Side-chain changes in a minibinder against PTS galactitol transporter subunit IIB

A cysteine leading into a glycine-serine loop marks the site studied here on subunit IIB of the PTS galactitol transporter from Bacillota. The binder had 72 residues and three helices. Nothing was assayed, and all structures and effects on binding were model predictions.

Target sequence: MAERPVEILVACGSGIASSSVAAEAVKKICKEAGIPVNVHKGTVQTIQSSAKNMDIVMTTSNFRGHIDKPLIKVFGLISGIGKDKVAKEIVQTCKEVLAKQE

Starting binder: EDMIEEYMEAAKSFKKEIKKGNKEAKKRFKEVMKMMREEYRGMKNRPYSEADLKEYKEIYDMFEKVKKEVLN

The target's Cys12, Gly13 and Ser14 faced the binder's second helix and the loop after it. Target Phe75, Ile78 and Ile81 offered a hydrophobic surface, while Asn62, Arg64 and Lys73 offered polar partners. All changes were to the binder, and each mutant was compared with the running best, initially the starting design.

(1) Changing glutamate 9 to tyrosine, alanine 10 to leucine and glutamate 55 to leucine gave a large loss of predicted affinity. No reliable bound arrangement emerged. Ala10 had nestled against target Phe75 and Ile81, with Glu9 also on Ile81, so larger residues may have crowded this patch. Leucine could not reproduce Glu55's hydrogen bond to target Asn62 or its salt bridge with Arg64.

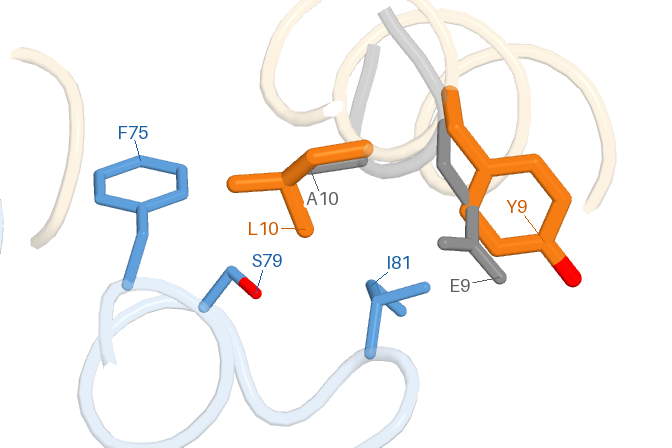
Alanine 10 to leucine and glutamate 9 to tyrosine, overlaid on the earlier pose near target Phe75, Ser79 and Ile81, with old side chains gray, new ones orange and target residues blue. In every panel, a dashed line is a polar contact in that particular model; the text counts only contacts that most of the models share.

(2) In our computational screen, changing glutamate 1 to methionine, glutamate 6 to glutamine and glutamate 39 to tryptophan was predicted to weaken binding greatly. Glu39 had hydrogen-bonded to target Ser18 and the Gly13 backbone; tryptophan lost these bonds, though its backbone bonded to Ser14. Neutral Gln6 gave up the salt bridge with target Lys73, and Met1 lost the backbone pairing with target Phe63.

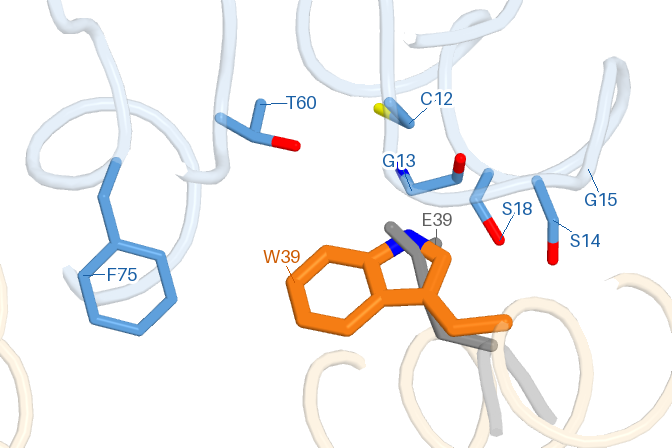
Glutamate 39 to tryptophan, beside target Cys12, Gly13, Ser14 and Ser18.

(3) Once glutamate 9 was changed to aspartate, phenylalanine 14 to glutamate and tyrosine 56 to glycine, the binder was expected to grip the target far more loosely. It could not be placed with confidence. Glu9 had rested on target Ile81 and Phe14 on Ser79, while Tyr56 only grazed Ser61. Replacing one ring with a charge and another with flexible glycine may have destabilized the binder's helices.

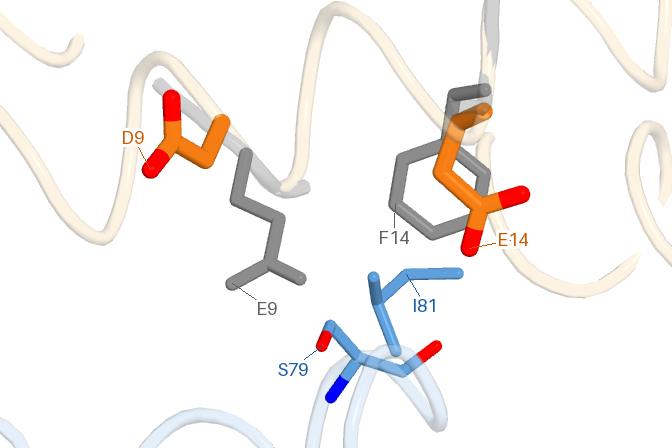
Phenylalanine 14 to glutamate and glutamate 9 to aspartate, overlaid on the earlier pose near target Ser79 and Ile81.

(4) The mutant taking glutamate 39 to threonine, arginine 46 to tyrosine and glutamate 55 to glutamine had lower predicted affinity. Threonine, apparently too short, only brushed target Gly13 and Ser14. Tyr46 lay against target Ser14 and Gln45 without arginine's bond to the Ser14 backbone, and Gln55 kept neither of glutamate's polar links.

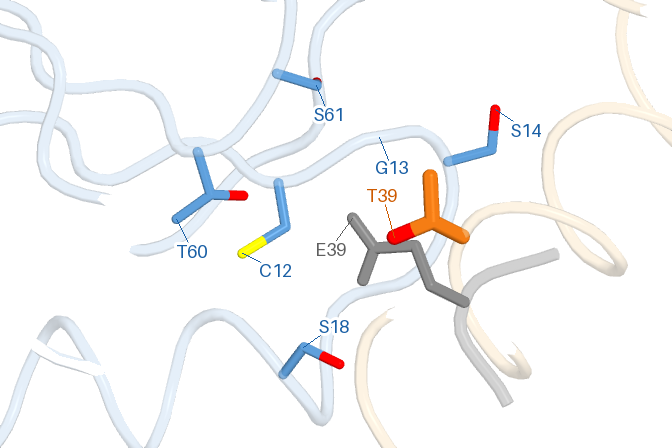
Glutamate 39 to threonine, beside target Cys12, Gly13, Ser14 and Ser18.

(5) Changing aspartate 2 to glutamate, methionine 3 to leucine and tyrosine 56 to isoleucine was predicted to weaken binding sharply. Met3 had stretched across target Thr60, Ser61, Asn62, Lys73 and Phe75, whereas shorter, branched leucine reached only Ser61 and Asn62. Glu2 gained a salt bridge with target Lys73, but Glu1 lost its backbone pairing, and Ile56 made no lasting contact.

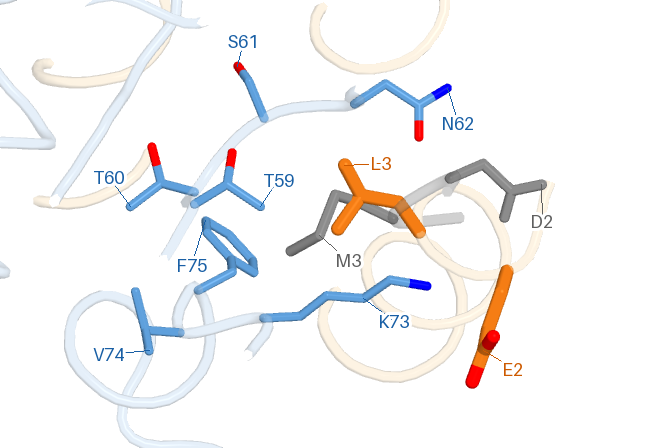
Methionine 3 to leucine and aspartate 2 to glutamate, near target Thr60, Asn62, Lys73 and Phe75.

(6) With glutamate 1 changed to serine, methionine 35 to leucine and phenylalanine 63 to proline, the modelled grip was much looser. Leu35 kept methionine's contacts with target Ala17, Ser18 and Ile78 and added Val21, which suggests the cost lay elsewhere. Pro63 lost the contact with target Phe75 and probably distorted the third helix. Ser1 traded the backbone pairing for a hydrogen bond to target Asn62.

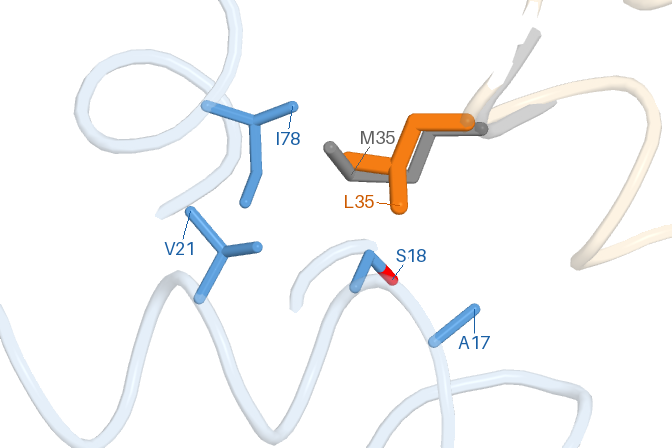
Methionine 35 to leucine, among target Ala17, Ser18, Val21 and Ile78.

(7) Changing glutamate 38 to methionine, glutamate 50 to arginine and aspartate 52 to tyrosine gave a gain in predicted affinity, and this mutant became the running best. Asp52 had merely skimmed target Arg64, but the longer tyrosine lay against Asn62 and hydrogen-bonded to its backbone. Met38 came lightly against target Ala17, and position 50 stayed clear of the interface. Tyr52 offered the likeliest explanation, although it was not tested alone.

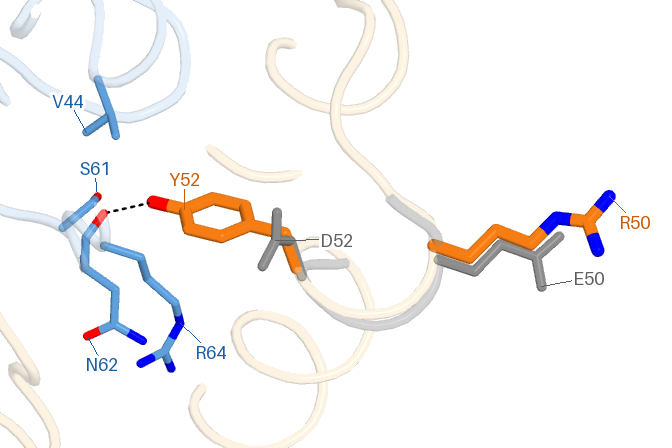
Aspartate 52 to tyrosine and glutamate 50 to arginine, with target Val44, Ser61, Asn62 and Arg64.

(8) In the screen, changing phenylalanine 14 to methionine, tyrosine 48 to tryptophan and tyrosine 56 to phenylalanine was predicted to weaken binding substantially. Tryptophan, which lacks a hydroxyl, stayed on target Gln45 but lost Tyr48's hydrogen bond to the Gly13 backbone. Residue 14 moved from target Ser79 to Ile81, and Phe56 lost tyrosine's faint contact with Ser61.

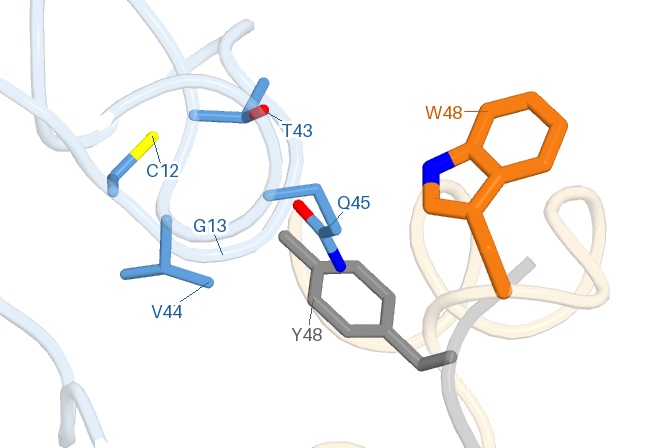
Tyrosine 48 to tryptophan, near target Gly13, Thr43 and Gln45.

(9) Once glutamate 39 was changed to leucine, arginine 46 to threonine and glutamate 55 to aspartate, a far looser grip was predicted. The model found no dependable placement. In the running best, Glu39 had bonded to target Gly13, Ser14 and Ser18, which a hydrocarbon side chain cannot do. The other changes shortened residues that had reached target Ser14 and Arg64, respectively.

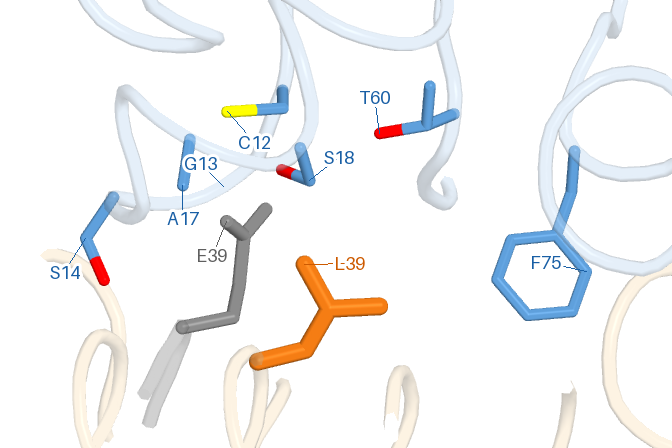
Glutamate 39 to leucine, near target Gly13, Ser14, Ala17 and Ser18.

(10) The mutant taking methionine 35 to isoleucine, arginine 46 to lysine and proline 47 to threonine had higher predicted affinity and became the running best. Ile35 still covered target Ala17, Ser18 and Ile78, though no longer Val21. Thr47 hydrogen-bonded to target Gln45, as proline's backbone had, while Lys46 lost arginine's bond to Ser14. The contacts did not readily explain the gain.

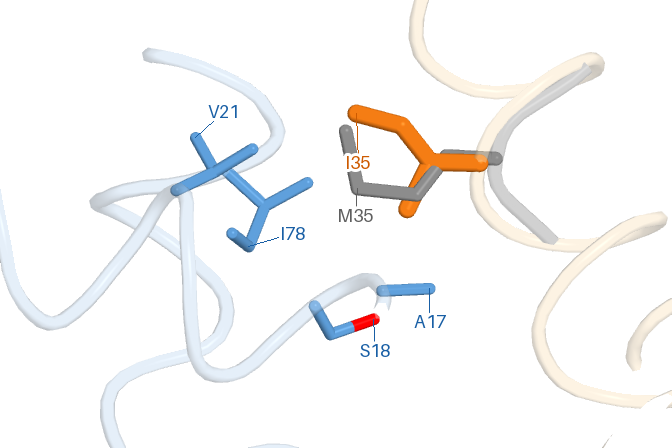
Methionine 35 to isoleucine, among target Ala17, Ser18, Val21 and Ile78.

(11) Changing methionine 3 to phenylalanine, tyrosine 7 to histidine and valine 32 to threonine was predicted to weaken binding. Phe3 touched only target Ser61 and Asn62, suggesting that a rigid ring could not follow methionine's path. His7 stayed on target Phe75 but lost tyrosine's bond to the Thr60 backbone. The more polar Thr32 left target Ile78 for Phe75 and Ser79.

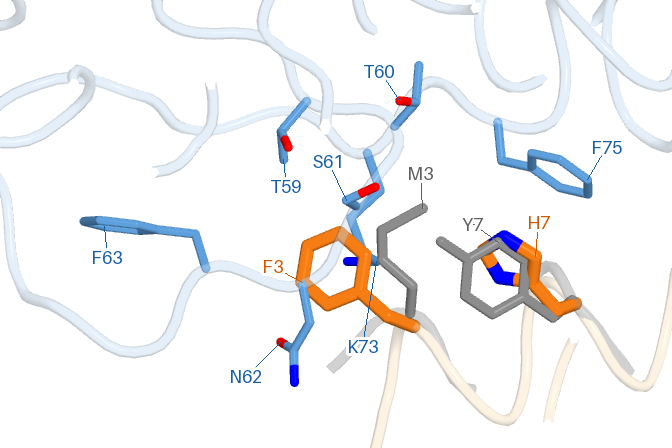
Methionine 3 to phenylalanine and tyrosine 7 to histidine, near target Thr60, Ser61, Asn62 and Phe75.

(12) With methionine 3 changed to phenylalanine, glutamate 31 to phenylalanine and glutamate 55 to aspartate, the computed grip was much weaker. Phe3 retained only target Asn62, and binder Glu1 and Glu6 lost polar links. Asp55 kept the salt bridge with target Arg64 but not the bond to Asn62. Phe31's new contact with target Val21 evidently did not compensate.

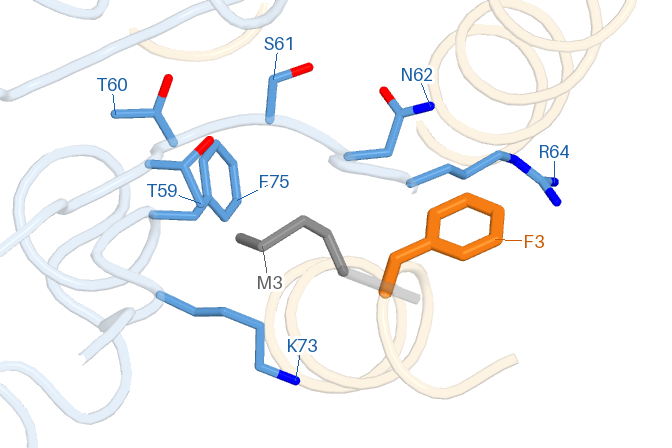
Methionine 3 to phenylalanine, near target Thr60, Asn62, Lys73 and Phe75.

(13) Changing phenylalanine 14 to leucine, valine 32 to leucine and tyrosine 52 to leucine produced a large drop in predicted affinity. The binder shifted on the target. Leu52 could not supply tyrosine's bond to target Asn62 and lay against Ser14 instead. Leu14 moved from target Ser79 to Ile81, while the larger Leu32 added Ser79 to its Ile78 contact.

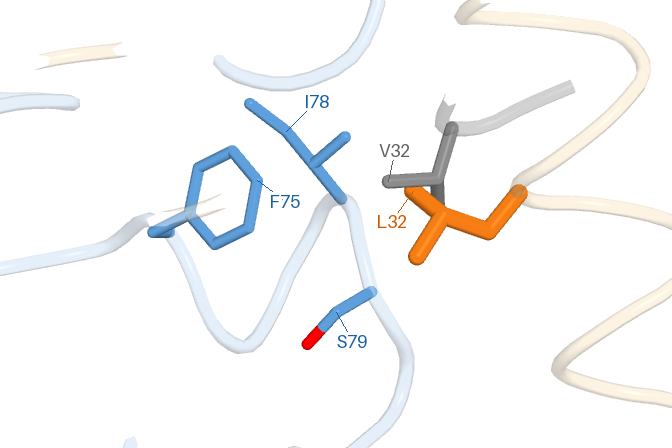
Valine 32 to leucine, beside target Phe75, Ile78 and Ser79.

(14) In the screen, changing glutamate 39 to glutamine, lysine 46 to tryptophan and glutamate 55 to asparagine was predicted to weaken binding severely. The complex was too uncertain to assign contacts. Glutamine matches Glu39 in size, so charge may matter at the target's Gly13 loop. However, bulky tryptophan also replaced a lysine skirting that loop, and neutral Asn55 could not form a salt bridge with target Arg64.

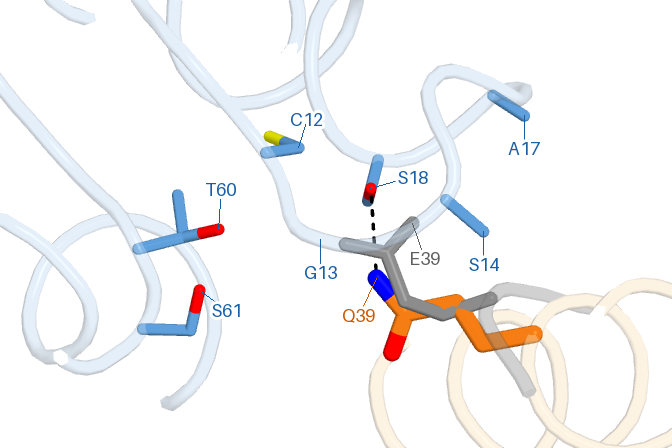
Glutamate 39 to glutamine, near target Cys12, Gly13, Ser14 and Ser18.

(15) Once methionine 3 was changed to tyrosine, methionine 38 to glutamate and glutamate 55 to aspartate, the binder was expected to hold far more loosely. Tyr3 hydrogen-bonded to target Arg64 but, of methionine's partners, kept only Asn62. Asp55 again bridged to target Arg64 while missing Asn62. Glu38 grazed target Ala17 much as methionine had.

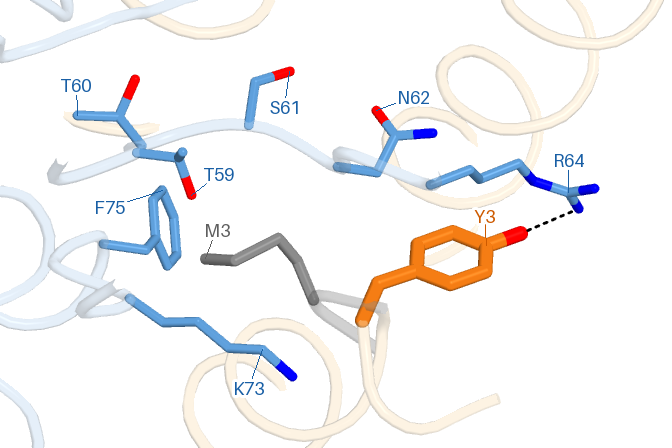
Methionine 3 to tyrosine, near target Asn62, Arg64, Lys73 and Phe75.

(16) The mutant taking alanine 10 to methionine, lysine 46 to glutamine and glutamate 55 to aspartate had much lower predicted affinity. Met10 kept alanine's partners, target Phe75 and Ile81, but its bulk may have displaced the first helix, as binder Glu1 and Met3 lost contacts. Gln46 gained a bond to the target's Ser14 backbone, while Asp55 again lacked the one to Asn62.

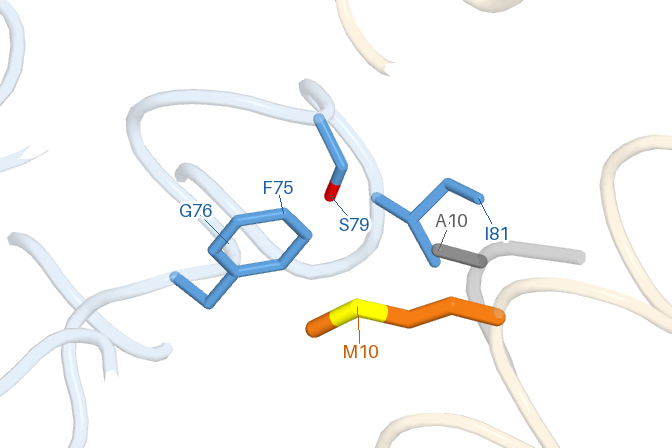
Alanine 10 to methionine, beside target Phe75, Ser79 and Ile81.

(17) Changing glutamate 1 to aspartate, glutamate 39 to proline and tyrosine 52 to methionine was predicted to weaken binding greatly. No trustworthy pose was obtained. Proline removed the carboxylate facing target Gly13 and Ser14 and probably disturbed the second helix. Met52 lacked tyrosine's hydroxyl for target Asn62, and Asp1 shortened a side chain that had paired with Lys73.

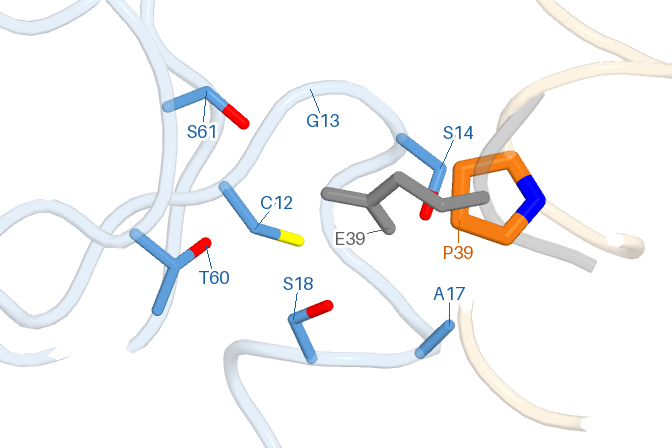
Glutamate 39 to proline, overlaid on the earlier pose near target Cys12, Gly13 and Ser14.

(18) With aspartate 2 changed to leucine, tyrosine 48 to asparagine and glutamate 55 to lysine, the predicted grip was far looser. Leu2 settled against target Asn62, but the small Asn48 lost both Gly13 and Gln45. Lys55 made no stable contact, plausibly because target Arg64 repelled it.

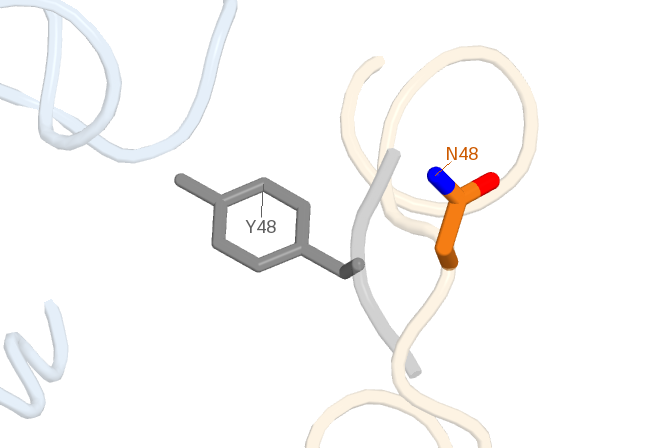
Tyrosine 48 to asparagine, with the old binder overlaid on the new pose and no target residue near enough to draw.

Mutant 10 was the best overall, with a confidently modelled interface and higher predicted affinity than the starting design. It carried Met38, Arg50 and Tyr52 from mutant 7, plus Ile35, Lys46 and Thr47.

Final binder: EDMIEEYMEAAKSFKKEIKKGNKEAKKRFKEVMKIMRMEYRGMKNKTYSRAYLKEYKEIYDMFEKVKKEVLN

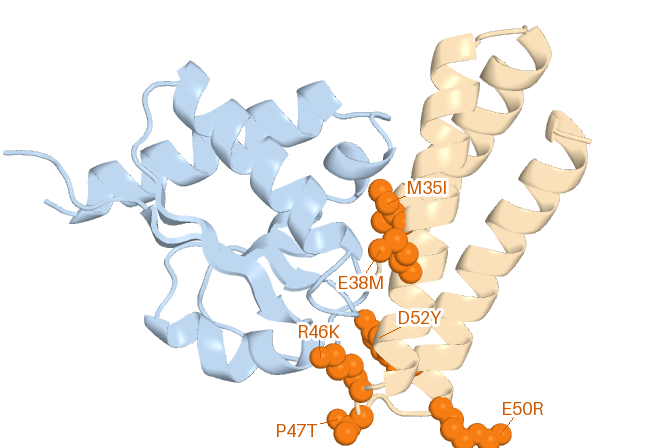
The final complex, with the target pale blue, the binder pale orange and side chains that differ from the start as orange spheres.

Because changes always came in groups, the preferences of this target remain inferences. The predictions favored glutamate at binder position 39 and tyrosine at 48 to hydrogen-bond with the target's Gly13 loop. Around target Asn62 and Arg64, they favored tyrosine at 52 and a full-length glutamate at 55. At the binder's amino terminus, they favored flexible methionine at 3, flanked by glutamates at 1 and 6 for target Lys73. The hydrophobic surface suited binder Tyr7, a small Ala10 and Phe63 against target Phe75, with Val32 and an aliphatic residue at 35 against Ile78, and Phe14 beside Ser79. The predictions argued against rings or branching at 3, bulk at 10, shortening or neutralizing the glutamates at 39 and 55, and proline or glycine within helices.